The target is a DUF960 domain-containing protein from Enterococcus: MAKEEKEMFQNKGQRYVTKGVMDSLPVEFQALCWNLIDQNVQKQLPLDYLQIFEFSTEKGNQKLVHRQEEPEERKEYLISPKLCLKSVSQKIWVIDSGEYQTMLLPEEY

The starting nanobody, numbered sequentially along its chain, is: QVQLVESGGRLVQTGGSLRLSCAASGDTFSILLMGWFRQAPGKEREFVAAILRWVGVTYYADSVAGRFTISRDNAKNTVALQMNSLKPEDTAIYYCAAETAGPLISQFDYWGQGTQVTVSS

All structures and effects on binding are computed predictions, and none is measured.

## Phe29, Ser30 and Val55

What do the nanobody mutations Phe29Tyr, Ser30Asn and Val55Leu do to the starting template? They are predicted to impair binding severely, and the variant cannot be placed reliably. In the template, Val55 rests against the target's Ala31, Trp34 and Asn35, so leucine may crowd that helix.

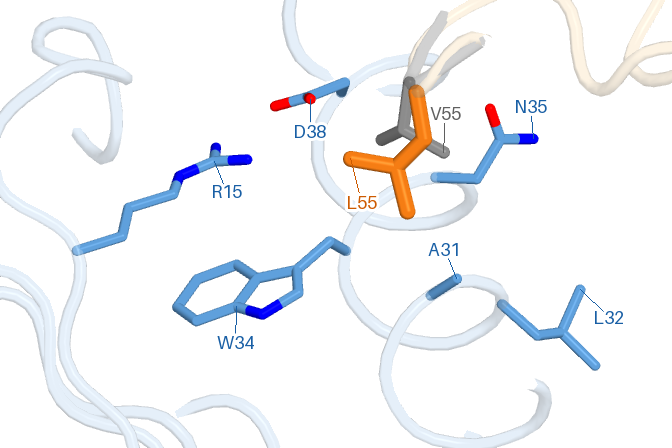
Val55Leu, overlaid on the earlier pose by target Trp34 and Asn35, with the old side chain gray, the new orange and the target blue. These views use one predicted model apiece and draw its polar contacts as dashes; only those that persist from model to model count as bonds in the text.

## Leu52 and Gly102

How do Leu52Val and Gly102Pro fare? Predicted binding is greatly impaired, with no dependable pose. Shorter valine may miss target Ala31, Leu32 and Asn35, which Leu52 covers, or proline may constrain CDR3.

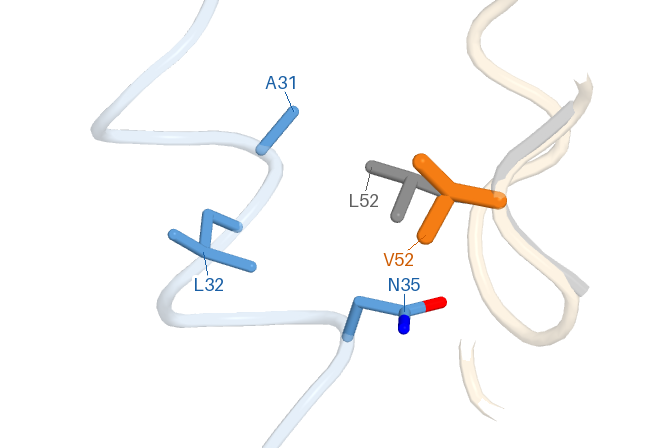
Leu52Val, overlaid on the earlier pose near target Ala31, Leu32 and Asn35.

## Phe29 and CDR3

What about Phe29Leu, Gly102Thr, Pro103Glu and Ser106Gly? This variant is predicted to improve binding and becomes the template. Where Phe29 only grazes the target, Leu29 makes a backbone hydrogen bond to its Gln39. Glu103 keeps proline's backbone pairing with target Leu78, Thr102 touches only lightly, and Gly106 gives up serine's packing on target Leu83. The new bond may help, but no mutation is tested alone.

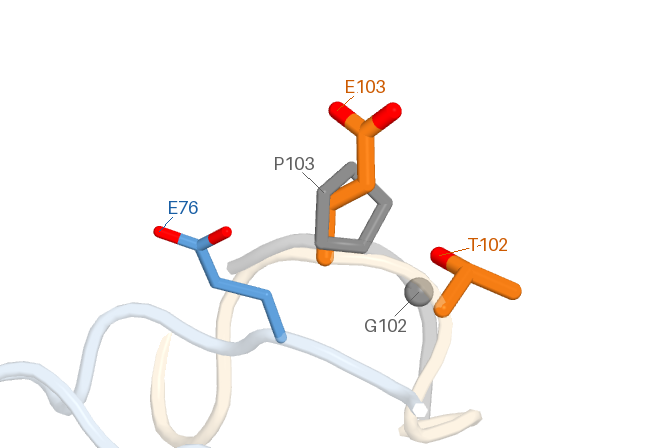
Pro103Glu and Gly102Thr beside target Glu76.

## Histidines in CDR2

What happens with Leu52His and Val55His? They are predicted to impair binding sharply, and the pose becomes uncertain. Polar rings may fit poorly where aliphatic side chains meet the target helix around Asn35.

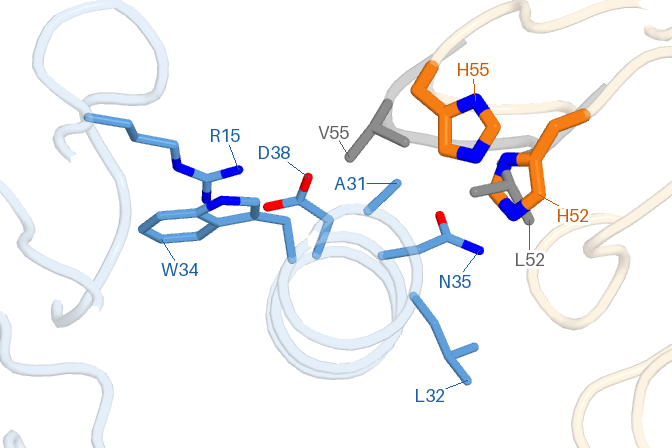
Val55His and Leu52His near target Ala31, Trp34 and Asn35.

## Across the loops

How does the template respond to Leu32Ser, Leu52Trp, Ala101Arg and Glu103Leu? The prediction is heavily impaired binding, without a trustworthy pose. Serine probably cannot replace the packing of the nanobody's Leu32 on target Asn35 and Leu36, and tryptophan and arginine add considerable bulk.

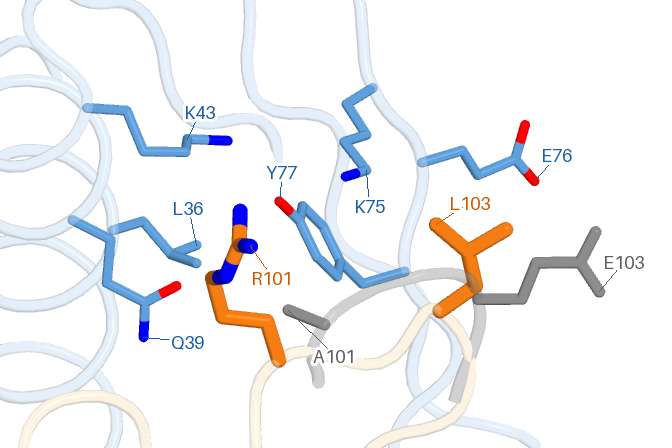
Glu103Leu and Ala101Arg near target Lys75, Glu76 and Tyr77.

## Val55, Ala101 and Gly106

What follows from Val55Asp, Ala101Leu and Gly106Thr? Binding is predicted to be badly impaired, and no clear placement emerges. Aspartate would bring negative charge near target Asp38, while the other mutations enlarge small residues that only brush target Tyr77 and Leu83.

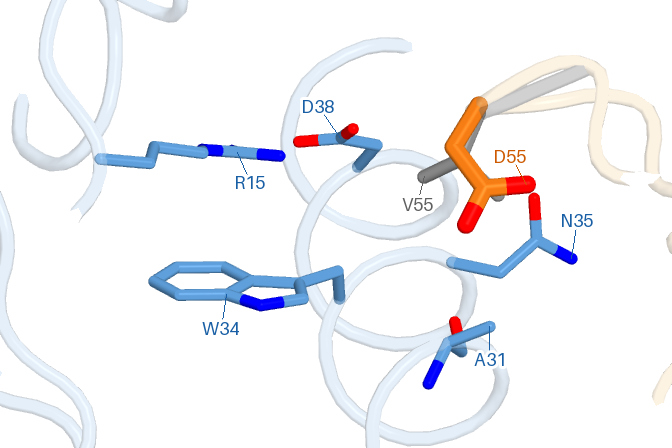
Val55Asp, overlaid on the earlier pose near target Asn35 and Asp38.

## Leu29, Ser30 and Leu52

What is the effect of Leu29Gln, Ser30Val and Leu52Ile? They are predicted to impair binding greatly. The nanobody shifts, and positions 29 and 30 lose their backbone hydrogen bonds to target Gln39, although Val30 packs against it. Ile52 leaves target Ala31 and Asn35 for Glu28, suggesting a displaced grip on the helix.

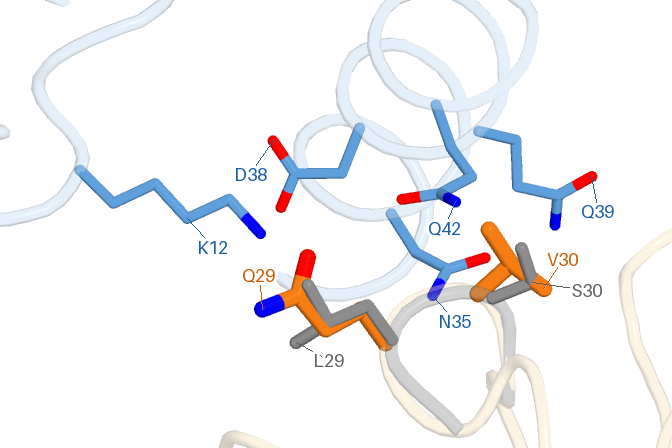
Ser30Val and Leu29Gln near target Gln39 and Gln42, with the old binder overlaid on the new pose.

## Ser30 and Glu103

Where do Ser30Gly and Glu103Asp lead? They bring a large predicted impairment of binding. Asp103 still pairs with target Leu78, but Gly30 loses the backbone bond to target Gln39, and the nanobody's Leu32 loses its hold on target Leu36. Glycine's flexibility may loosen CDR1.

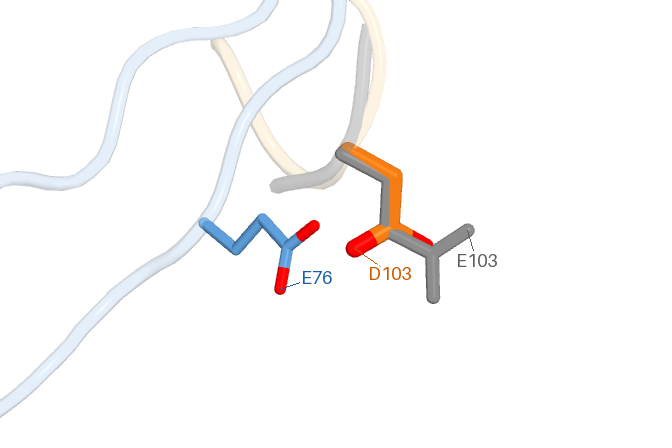
Glu103Asp beside target Glu76.

## Leu33, Leu52, Ala101 and Ile105

How do Leu33Phe, Leu52Ala, Ala101Tyr and Ile105Leu perform? They are predicted to impair binding strongly. Phe33 gains packing on target Leu32, Tyr101 hydrogen-bonds to target Lys75, and Leu105 keeps its backbone pairing while trading target Leu83 for Ile79. Ala52 no longer reaches target Ala31, which may matter, but the contacts do not explain so large a drop.

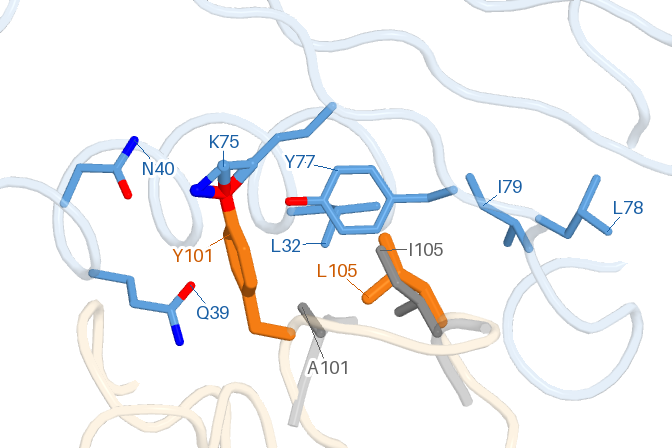
Ile105Leu and Ala101Tyr near target Leu32, Lys75, Tyr77 and Ile79.

## Hydrophobic residues in CDR1 and CDR3

What comes of Ile31Met, Leu32Ile, Leu104Ile and Gly106Phe? Predicted binding is severely impaired, and the complex has no convincing arrangement. Phenylalanine may not fit where Gly106 skims target Ser80, Lys82 and Leu83, and isoleucine's branching could disturb leucine's packing at 32 or 104.

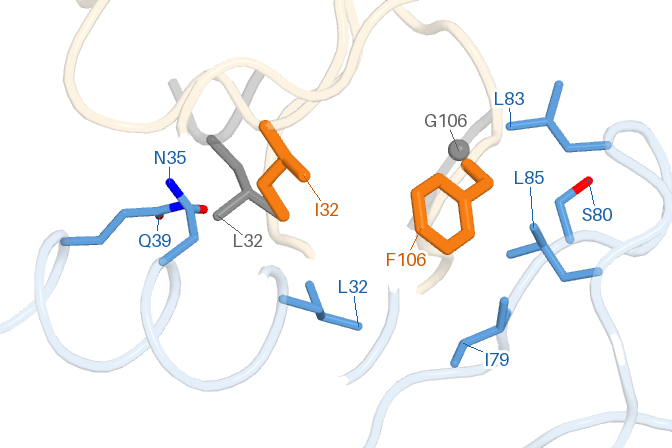
Gly106Phe and Leu32Ile near target Asn35, Ser80 and Leu83.

## Ser30 and CDR2

What do Ser30Thr, Arg53Gly, Val55Glu and Val57Tyr do? The set is predicted to impair binding. Thr30 keeps the bond to target Gln39 and reaches Lys43, while Tyr57 moves from target Ala31 to Val27 and Glu28. Glu55 loses valine's contacts and Trp54 stops packing on target Asn35 and Gln39, losses that may outweigh the gains.

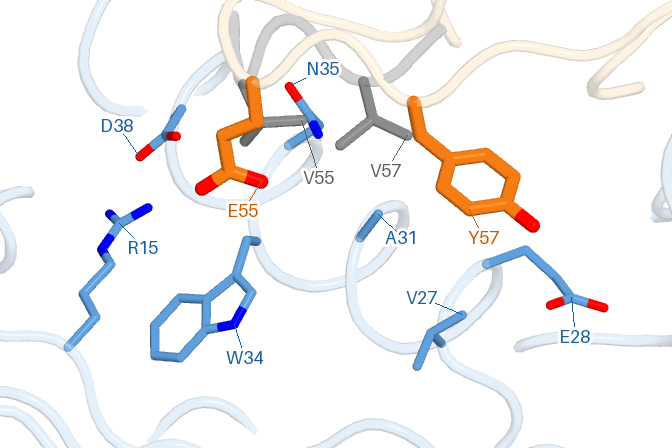
Val55Glu and Val57Tyr near target Val27, Glu28 and Asn35.

## Ser30 and Leu104

What changes with Ser30Asp and Leu104Arg? Binding is predicted to improve, and both mutations enter the template. Asp30 keeps the backbone bond to target Gln39 and adds a salt bridge with its Lys43. Arg104 packs against target Leu78, as leucine does. The charge pair is a plausible cause, though not isolated.

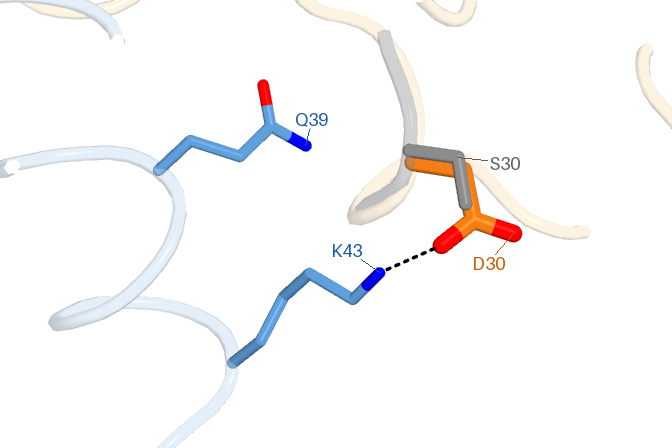
Ser30Asp beside target Gln39 and Lys43.

## Val57 and Gln107

How about Val57Ile and Gln107His? They are predicted to impair binding. Ile57 stays on target Ala31 and His107 gains contact with target Ser80. However, the nanobody's Leu32 lets go of target Asn35, and Arg104 of target Leu78, so the cost may be indirect.

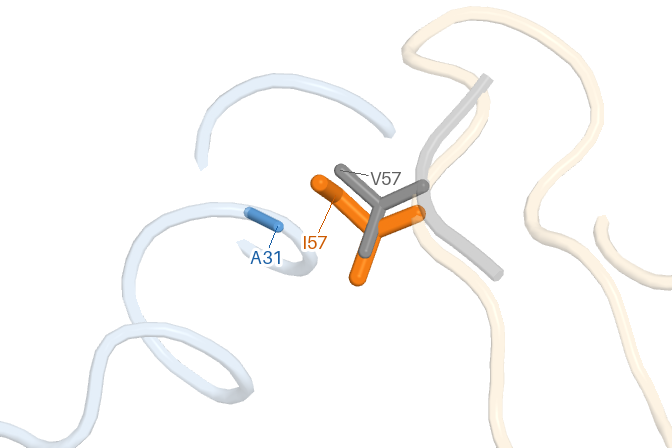
Val57Ile beside target Ala31.

## Thr28, Val55 and Glu99

What results from Thr28Ile, Val55Gly and Glu99Gly? They are predicted to improve binding and are carried forward as the template. None of the new residues touches the target steadily, and the nanobody's Leu32 loses some contacts. Yet Arg53 gains hydrogen bonds to target Asn35 and Gln42, and Leu29 packs against that glutamine. Removing valine may let CDR2 settle differently, although the other mutations could contribute.

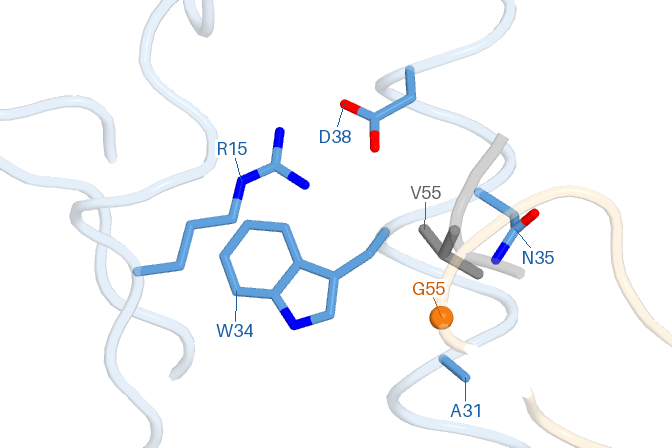
Val55Gly near target Trp34, Asn35 and Asp38.

## CDR2 and Glu103

How do Leu52Tyr, Trp54Ile, Tyr59Thr and Glu103Asn compare? This variant is predicted to impair binding. Tyr52 adds a hydrogen bond to the backbone of target Glu28, and Asn103 still pairs with target Leu78. But Ile54 lacks tryptophan's packing on target Asn35, Gln39 and Gln42, and Thr59 loses tyrosine's on target Glu28 and Leu83. The lost aromatic surface probably matters.

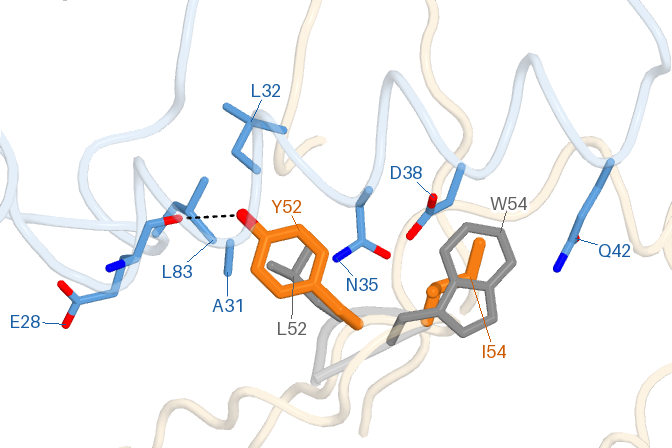
Leu52Tyr and Trp54Ile near target Glu28, Asn35 and Asp38.

## Isoleucine at 52, glycine at 101

What happens with Leu52Ile and Ala101Gly? Predicted binding is greatly impaired. The pose moves, Ile52 has no stable contact, and Asp30 loses its bond to target Gln39. Both variants carrying Ile52 shift, hinting that leucine's shape matters.

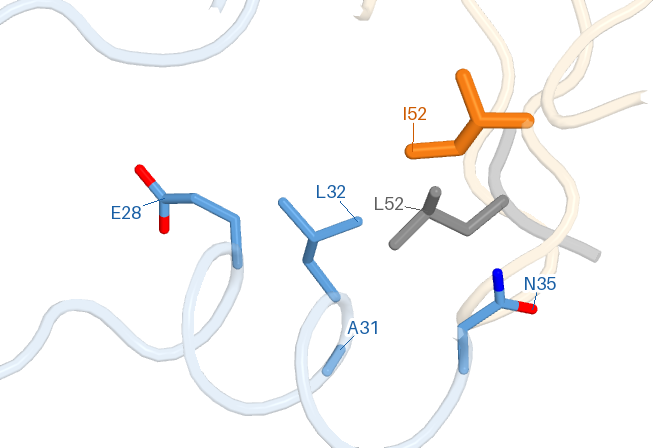
Leu52Ile near target Ala31, Leu32 and Asn35.

## Tryptophan at 52, leucine at 101

What do Leu52Trp and Ala101Leu bring? They are predicted to impair binding severely. Trp52 meets target Glu28 and Leu83 instead of Ala31, Leu32 and Asn35, while Leu101 presses on target Leu36, Gln39 and Tyr77. Asp30 loses its hydrogen bond and salt bridge, suggesting that the added bulk pries CDR1 away.

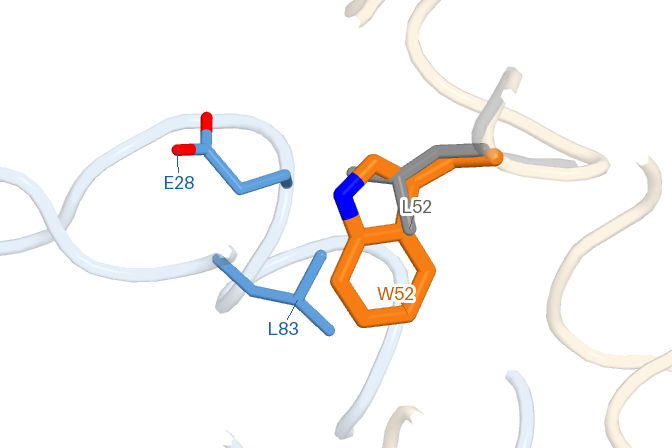
Leu52Trp near target Glu28 and Leu83, with the old binder overlaid on the new pose.

## What the predictions favor

The best design carries Thr28Ile, Phe29Leu, Ser30Asp, Val55Gly, Glu99Gly, Gly102Thr, Pro103Glu, Leu104Arg and Ser106Gly. It has a confidently modelled interface and is predicted to bind far better than the start: QVQLVESGGRLVQTGGSLRLSCAASGDILDILLMGWFRQAPGKEREFVAAILRWGGVTYYADSVAGRFTISRDNAKNTVALQMNSLKPEDTAIYYCAAGTATERIGQFDYWGQGTQVTVSS

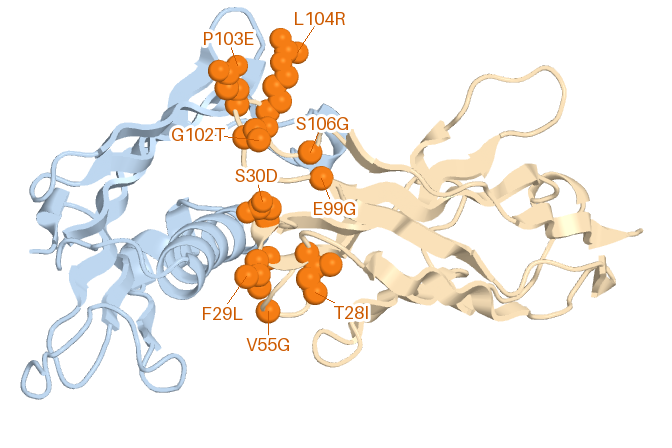
The final complex, target pale blue and nanobody pale orange, with side chains that differ from the start as orange spheres.

Along the target helix from Glu28 to Lys43, the predictions favor leucine at nanobody position 52 against target Ala31, Leu32 and Asn35, with the broad ring of Trp54 alongside. Arg53 supplies hydrogen bonds, the backbones of Leu29 and Asp30 hold target Gln39, and the acidic side chain at 30 complements target Lys43.

At the target's strand, they favor backbone pairing from nanobody positions 103 and 105 to target Leu78 and Ser80, with hydrophobic Ile105 against target Leu32, Leu36 and Tyr77. The nanobody's aromatic Phe47 and Tyr59 cover target Lys82 and Leu83, respectively.

They disfavor replacing Leu52 or Ala101, putting larger or acidic residues at 55, and enlarging Gly106. Because mutations always come in groups, these preferences are inferences, but added contacts repeatedly fail to compensate when the hold on the helix loosens.